# A nanobody against a DUF3471 domain-containing protein

The target is a DUF3471 domain-containing protein from Brevibacillus choshinensis.

Target sequence: MSVTGVYEHQCYGTITISYIDGQLSMRYNGLVFVLKPMADSRFLATLDESYTLQFPISFQTNHEGMIVSLSAPFEPGEGAKPLVFTRKEMNSLPKWSDGHDG

Starting nanobody, numbered sequentially along the chain: EVQLVESGGGLVQAGGSLRLSCVASGIVKNFDFAAWYRQPPGNERDWVATIMYALIQYADSVKGRFTVSRDNAKNTLYLQMNSLEPEDTATYYCWDFTNKIWGQGTLVTVSS

Modelled complex:
């Protein structure tokens, strides 16, 4: 189950999850976080190799087991709901690549 | 032109306290992604603390003694420094991760 992709929030912008030099990473607002697995679907995001900021994120799946969103603890207050960034679909390939019918 | 200005540094006795301010000028912004660093005389710049939204983390050497806060209405980031030690002597800089700019620095000297 691949977590890579682009995740968007209407107010908080865009998170990109990808591999950078073989390391699962999160790019957000010009910052790069290394992602290391925790328990189950959670990952620990660490701001670069310096470990100057760490926080957990989690990914959500739909009924088909597809990753559809990620959650990050960006809002203040005990019991605050995590912010949910929705995964954007990749554009489909051009149809003619499958053999076409005019 | 420098868009971040630190202030509040000075000479203080060990055990004392100071509050530093970093004011963002000329552009309306908030300190959603910011850090404090310090450079002791003759040494490399060391990380002190990072703030990202509600998340705040400190270097082990200052944890429990230093507190970061911000007032976005005033475009100001603060560093409250308590129980100061001579090893805290340094020029303190604020850093804005979003625009990748440093402040000019404010000197803190802690006398033994």
């Amino acid at each position: 189950m691949s977590v890579t992709g682009v995740y968007e929030h209407q107010c908080y912008g865009t998170i990109t999850i990808s591999y950078i030099d073989g390391q699962l990473s999160m790019r957000y607002n010009g910052l790069v976080f290394v992602l290391k697995p925790m328990a189950d679907s959670r990952f620990l995001a660490t701001l670069d190799e310096s470990y100057t900021l760490q926080f957990p994120i989690s990914f959500q799946t739909n009924h088909e087991g597809m990753i559809v969103s990620l959650s990050a603890p960006f809002e203040p207050g005990e019991g605050a709901k995590p912010l949910v960034f929705t995964r954007k679909e990749m554009n489909s390939l051009p149809k003619w690549s499958d053999g076409h019918d005019g | 032109e420098v868009q971040l200005v630190e202030s509040g540094g000075g000479l203080v006795q060990a055990g004392g306290s100071l509050r530093l301010s970093c004011v963002a000028s000329g552009i309306v912004k908030n300190f959603d992604f910011a850090a404090w660093y310090r450079q002791p005389p003759g040494n490399e710049r060391d990380w002190v603390a990072t703030i990202m939204y509600a998340l705040i983390q400190y270097a082990d050497s200052v944890k429990g003694r230093f507190t970061v806060s911000r007032d976005n209405a005033k475009n100001t980031l603060y560093l409250q420094m308590n129980s100061l030690e001579p090893e805290d002597t340094a020029t303190y800089y604020c850093w804005d991760f979003t625009n990748k700019i440093w402040g000019q620095g404010t000197l803190v000297t802690v006398s033994s």

All structures and changes in binding described here are computed predictions, unconfirmed by measurement.

## 1. Q57D+F97K

The starting nanobody is the first template. Its Q57, in CDR2, touches target L53 and hydrogen-bonds to the backbone of target Q54, while F97, in CDR3, rests against target L31 and L47.

The mutant's predicted engagement with the target fades sharply, and the template stays. The complex cannot be modelled reliably. Plausibly, aspartate cannot reproduce the glutamine's hydrogen bond, and a charged lysine is a poor neighbor for leucines.

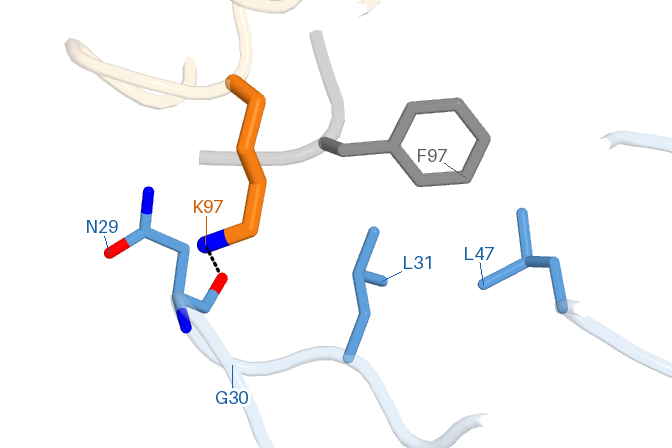
F97K beside target N29, L31 and L47, with the old side chain in gray, the new one in orange and target residues in blue. Dashes in these pictures mark polar contacts in a single prediction; some don't hold up in repeat predictions, and the text doesn't count them.

## 2. F33M+Y53F+L55N

Binder F33, in CDR1, meets target Y28, N29 and L31. In CDR2, Y53 lies against target Y12, Y28 and F74, hydrogen-bonding to Y28, and L55 touches target F55 and F74.

The model suggests that these substitutions leave affinity far lower than before, so they are dropped. No dependable binding geometry emerges, although placing polar asparagine against aromatic rings is one possible cost.

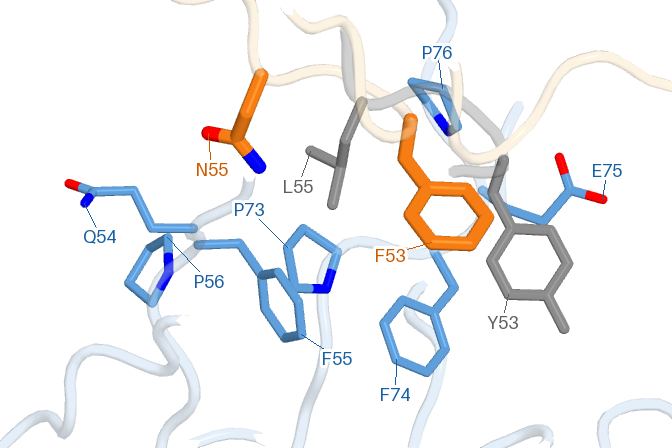
Y53F+L55N with target residues including F55, P73, F74 and P76.

## 3. M52F+F97L

Binder M52, in CDR2, sits among target Y28, F33, L53, F55 and F74. Binder F97 covers target L31 and L47.

With M52F+F97L, predicted binding comes out stronger than for the template, which this mutant replaces. F52 keeps the methionine's partners and adds target L31. L97 also touches that leucine, while binder F33 releases it. A rigid, nonpolar ring probably fills this aromatic pocket better than a flexible chain, though the two substitutions cannot be credited separately.

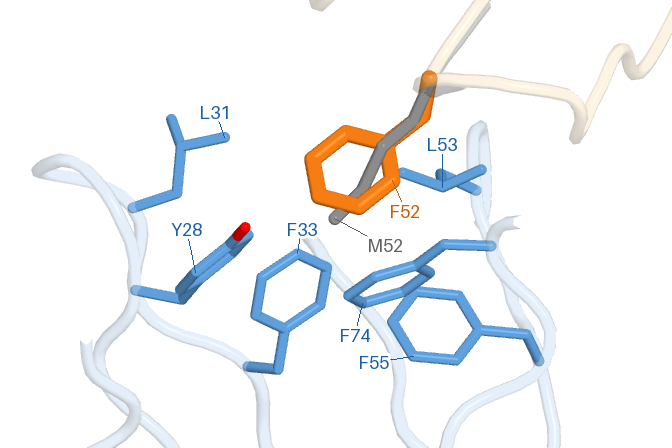
M52F among target Y28, L31, F33, L53, F55 and F74.

## 4. Y53L+T98R+N99R

Binder Y53 contacts target Y12, Y28 and F74, with a hydrogen bond to Y28. Neither T98 nor N99, in CDR3, has a lasting target contact.

The computed effect on binding is favorable, and all three substitutions enter the template. Binder L53 retains the aromatic neighbors without the hydrogen bond, which therefore seems dispensable. R98 reaches target N29, while R99 finds no regular partner. The gain may reflect leucine's fit, arginine's reach or both.

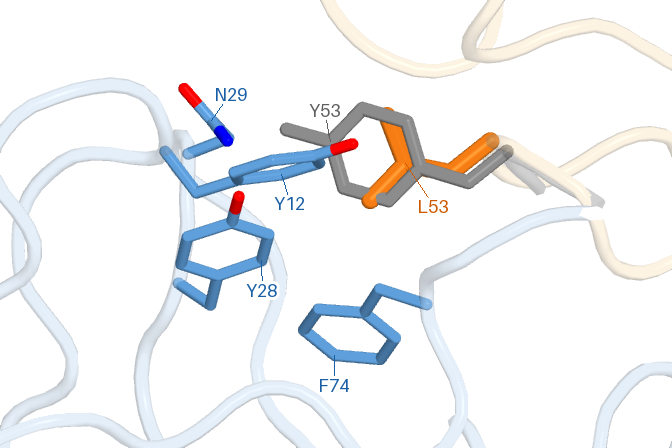
Y53L beside target Y12, Y28, N29 and F74.

## 5. F52L+L53F

Binder F52 occupies the pocket formed by target Y28, L31, F33, L53, F55 and F74. Next to it, binder L53 meets target Y12, Y28 and F74.

The takeaway for this exchange is that predicted binding deteriorates, and the template stands. F53 keeps the same partners, but L52 loses target Y28, L31 and F55. Binder F33 picks up target Y28 and L31, while binder T50 loses its hydrogen bond to the backbone of target T52. A ring at position 53 apparently cannot replace one at 52.

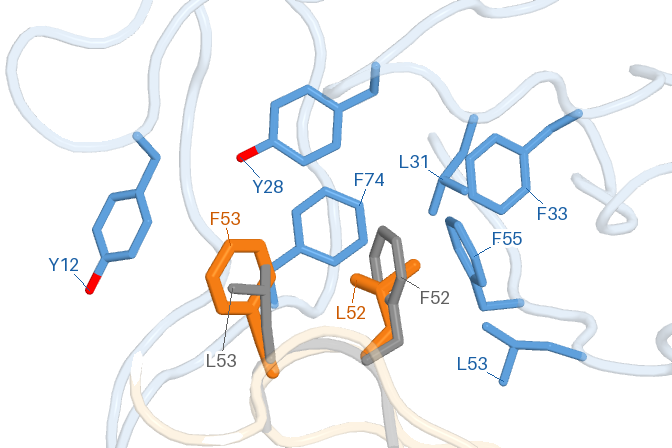
F52L+L53F with target Y12, Y28, L31, F33, L53, F55 and F74.

## 6. F52W+A54G+L97R

In the template, F52 fills the pocket, A54 in CDR2 touches target E75 and P76, and L97 touches target L31.

This mutant's modelled engagement fades, and it is set aside. Yet W52 keeps the pocket contacts and hydrogen-bonds to target N29, G54 bonds backbone to backbone with target F74, and R97 forms a salt bridge to target D48 and a hydrogen bond to target T52. Nearby, binder F33 changes partners, T50 loses target L53, and binder L53 loses target Y28. The added bonds may not repay the disturbed packing and the cost of stripping water from polar groups.

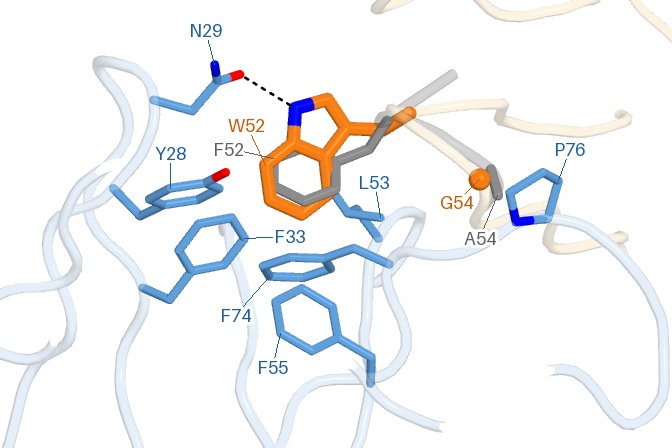
F52W+A54G with target Y28, N29, F33, L53, F55, F74 and P76.

## 7. F33L+F52L

Binder F33 leans on target N29, and F52 spans the pocket.

The model suggests that two leucines here leave affinity much lower than before, and the template is retained. The mutant's placement is too uncertain to assign contacts, but removing both rings may leave too little bulk to cover the site.

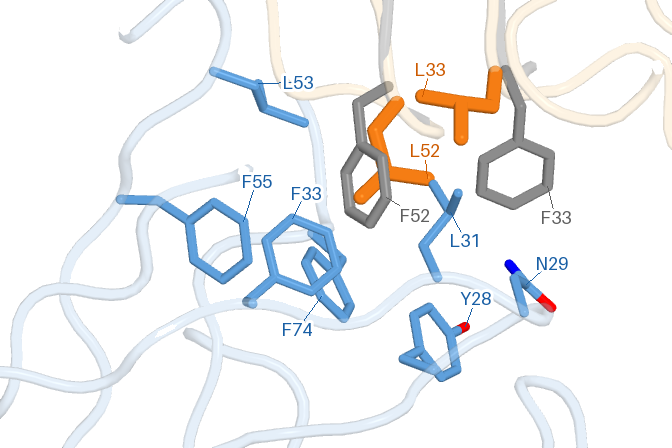
F33L+F52L with target Y28, N29, L31, F33, L53, F55 and F74.

## 8. L97I+R98E

In CDR3, L97 contacts target L31 and R98 lies against target N29.

With L97I+R98E, predicted binding comes out far weaker than for the template, and neither substitution is kept. I97 still touches target L31, and E98 hydrogen-bonds to target N29, so the contacts do not explain the loss. Charge reversal and isoleucine's branching near the backbone are both candidates.

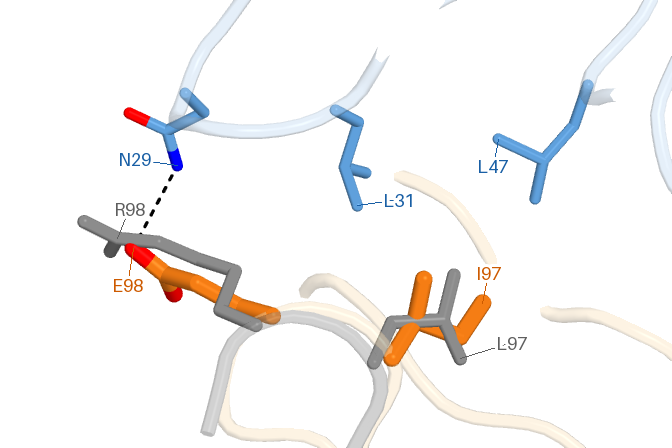
L97I+R98E beside target N29, L31 and L47.

## 9. A54N+L55F+R98T

Binder A54 touches target E75 and P76, L55 now lies against target L53, F55 and P73, and R98 meets target N29.

The computed effect on binding is strongly detrimental, so the template stays. N54 retains only target P76, and binder F55 only target L53. T98 contacts target L31 instead of N29, and binder F33 also gains that leucine. Larger side chains may fit poorly where CDR2 meets the target's P73–P76 loop, although losing the arginine could also matter.

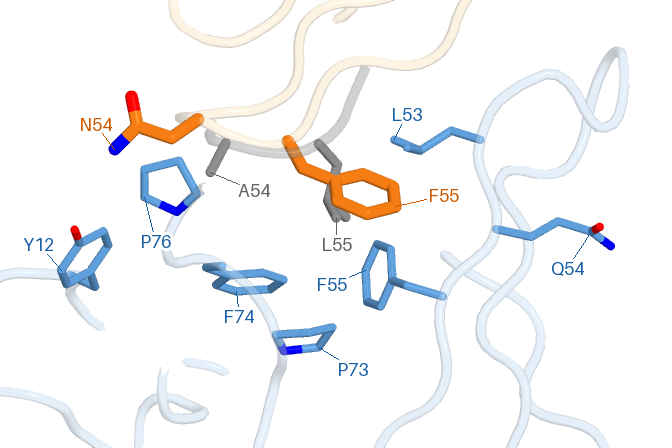
A54N+L55F with target residues including L53, F55, P73, F74 and P76.

## 10. F33L+F52Y

Binder F33 touches target N29, while the pocket partners of F52 include target Y28 and F74.

Here the prediction is that binding deteriorates, and the mutant is dropped. Y52 loses both of those aromatic partners, and L33 moves to target L31 and L47. Binder D32 gains a hydrogen bond to target N29, but binder L53 and L97 lose target Y28 and L31, respectively. The largely nonpolar pocket may accommodate tyrosine's hydroxyl poorly.

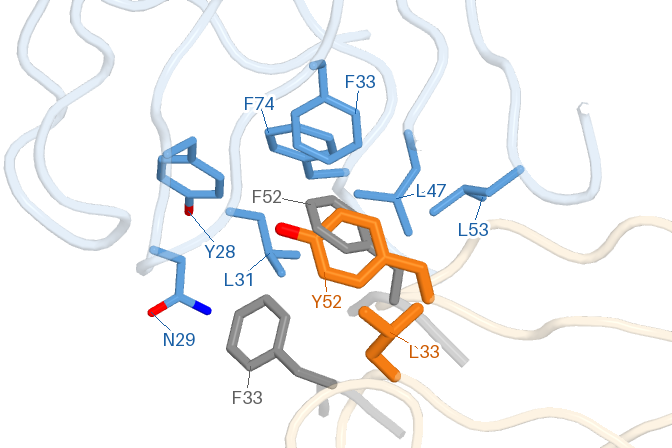
F33L+F52Y with target Y28, N29, L31, F33, L47, L53 and F74.

## 11. F33R+L53Q

Binder F33 rests on target N29, and binder L53 on the rings of target Y12, Y28 and F74.

The mutant's predicted engagement fades greatly, leaving the template in place. R33 hydrogen-bonds to target N29, including its backbone, and Q53 to target Y28 and N29. However, the leucine's nonpolar contacts disappear, and A54 loses target E75. Hydrogen bonds that water could equally supply are probably poor compensation for uncovering aromatic surface.

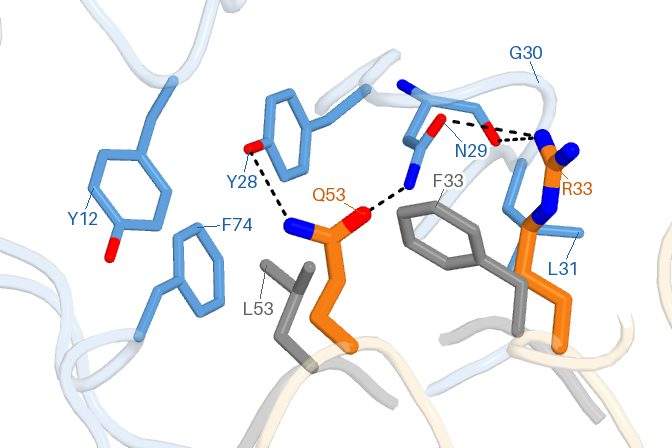
F33R+L53Q beside target Y12, Y28, N29, G30, L31 and F74.

## 12. F52M+L53I

Binder F52 reaches across the pocket to target Y28 and L31, and binder L53 touches target Y12, Y28 and F74.

The model suggests that F52M+L53I leaves affinity far lower than before, and the pair is discarded. M52 lacks the contacts with target Y28 and L31, whereas I53 keeps the leucine's partners. This again points to incomplete pocket filling, though isoleucine's shape may contribute.

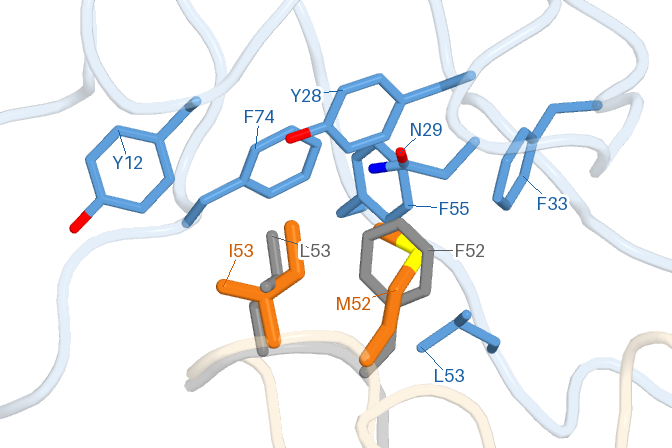
F52M+L53I with target Y12, Y28, N29, F33, L53, F55 and F74.

## 13. T50Q+L97I

Binder T50, in CDR2, hydrogen-bonds to the backbone of target T52 and touches target L53. L97 meets target L31.

With T50Q+L97I, computed binding comes out much weaker than for the template, which is kept. Both new residues preserve these contacts, leaving the loss unexplained. L97I also appears in mutant 8, which makes it suspect, but it is never tested alone.

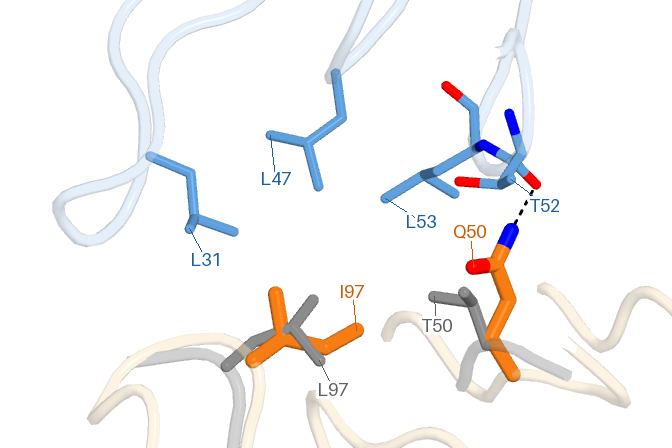
T50Q+L97I beside target L31, L47, T52 and L53.

## 14. F52V+L53M

Binder F52 fills the pocket, with binder L53 alongside on target Y12, Y28 and F74.

The predicted effect on binding is detrimental, and the template is unchanged. M53 keeps the same neighbors, but V52 reaches only target F33 and L53, and T50 loses its hydrogen bond. Binder F33 gains target Y28 and L31, and A54 bonds to the backbone of target F74. These adjustments may partly offset a side chain too small for the pocket.

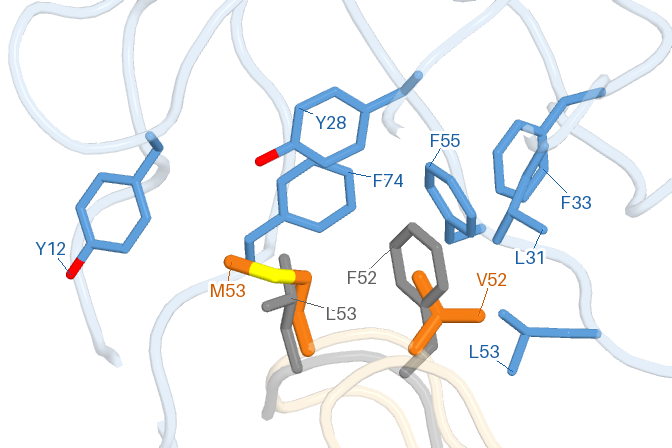
F52V+L53M with target Y12, Y28, L31, F33, L53, F55 and F74.

## 15. F52Y+L55F

Binder F52 sits in the pocket, and L55 contacts target L53, F55 and P73.

The takeaway for F52Y+L55F is that predicted binding deteriorates severely, and neither substitution advances. No trustworthy arrangement of the complex is found. Both also occur in earlier weakened mutants, consistent with a poor fit for a hydroxyl at 52 or a ring at 55.

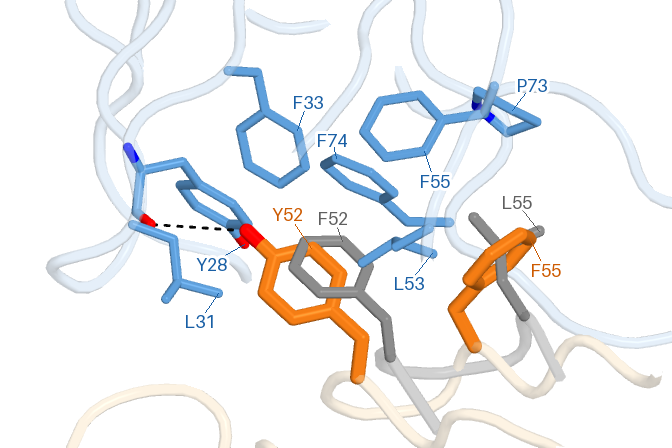
F52Y+L55F with target Y28, L31, F33, L53, F55, P73 and F74.

## 16. D32N+A54G

Binder D32, in CDR1, has no persistent target contact. A54 touches target E75 and P76.

The mutant's predicted engagement intensifies, and it becomes the template. G54 forms a backbone-to-backbone hydrogen bond with target F74, which alanine makes in the starting design but not in the preceding template. Binder F33 gains target Y28, and L55 gains target P76. Glycine may let CDR2 settle against the target loop, a benefit perhaps outweighed by the accompanying substitutions in mutant 6. N32 has no regular partner, but removing a negative charge could also help.

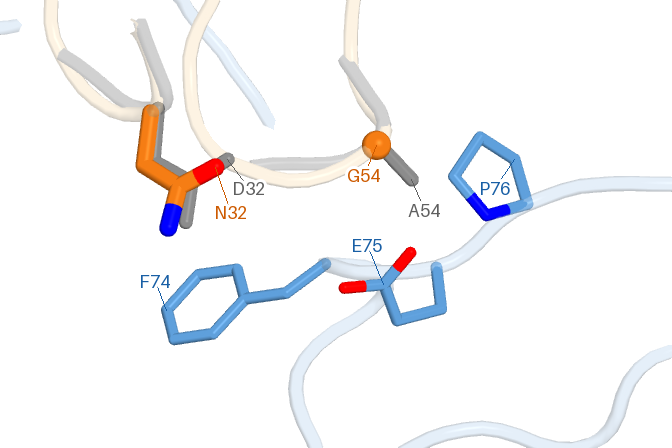
D32N+A54G with target F74, E75 and P76.

## 17. V28G+A34G

Binder V28 and A34, both in CDR1, make no sustained contact with the target.

The model suggests that V28G+A34G leaves affinity about where it was, and the template stays. Neither glycine engages the target, so these side chains seem to matter little for recognition.

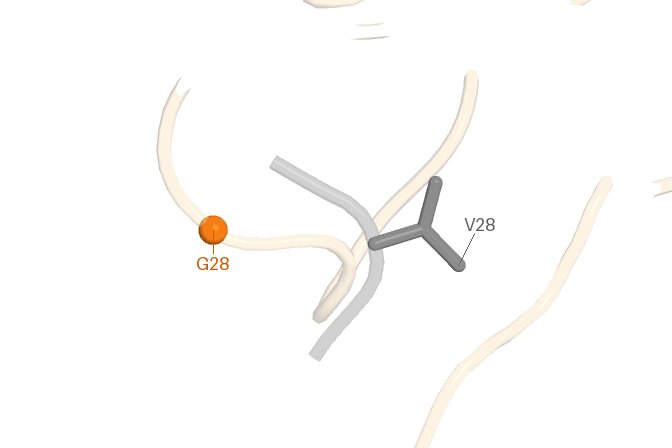
V28G, with the old binder laid onto the new pose and no target residue near enough to draw.

## 18. V28G+I56K

Like binder V28, I56 has no lasting target contact, although its CDR2 neighbors do.

With V28G+I56K, predicted binding comes out about equal to that of the template, which is retained. Neither new residue finds a partner, and L55 loses target P73 without evident cost. Position 56 probably tolerates charge because it lies outside the contact surface.

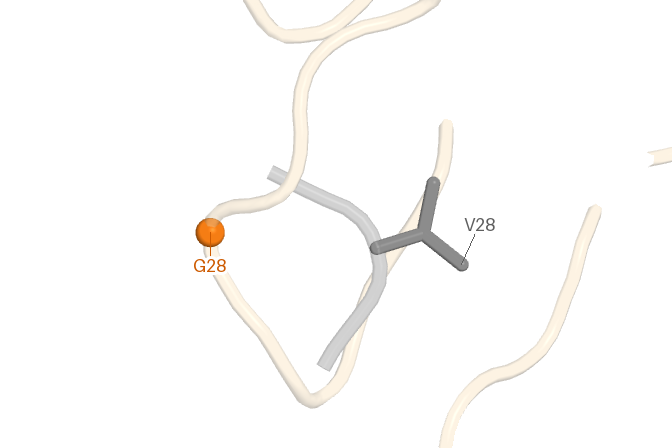
V28G in an overlay of the old binder on the new pose, with no target residue close enough to show.

## The resulting design and what the target favors

The best design is mutant 16, which carries D32N+M52F+Y53L+A54G+F97L+T98R+N99R. It is predicted to bind far better than the starting nanobody, and its interface is modelled with confidence.

Final sequence: EVQLVESGGGLVQAGGSLRLSCVASGIVKNFNFAAWYRQPPGNERDWVATIFLGLIQYADSVKGRFTVSRDNAKNTLYLQMNSLEPEDTATYYCWDLRRKIWGQGTLVTVSS

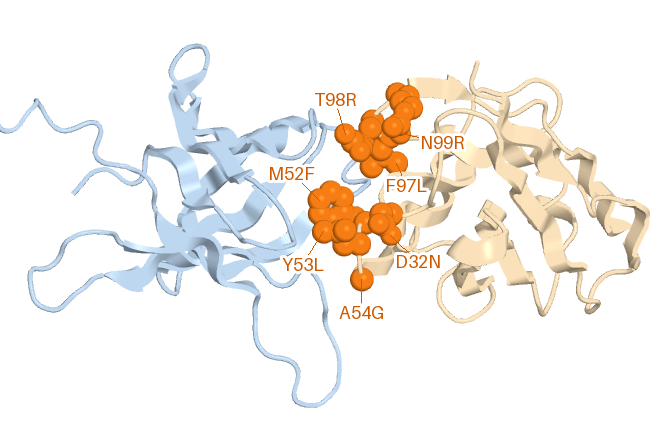
The whole final complex, with the target in pale blue, the binder in pale orange and side chains that differ from the start as orange spheres.

The predictions favor an interface built on a closely fitted, nonpolar CDR2, although each preference is inferred from substitutions made together. Phenylalanine at binder position 52 fills the pocket of target Y28, L31, F33, L53, F55 and F74. Leucine at 53 covers target Y12, Y28 and F74, glycine at 54 bonds to the backbone of target F74, and leucine at 55 lies along target F55, P73, F74 and P76.

Around this core, the favored design keeps binder T50 and Q57 for hydrogen bonds to the backbones of target T52 and Q54, with framework W47 against target T52. Binder F33 supplies a ring for target Y28 and N29, L97 a nonpolar partner for target L31 and L47, and R98 a long hydrogen-bond donor for the backbone of target N29.

Binder positions 28, 34 and 56 tolerate the changes tried. The predictions disfavor combinations that shrink or enlarge F52, replace binder F33, add bulk at 54 and 55, or put polar groups in place of the interface leucines, as well as those containing I97 or E98. Extra hydrogen bonds bring no predicted gain here when they come at the expense of nonpolar fit.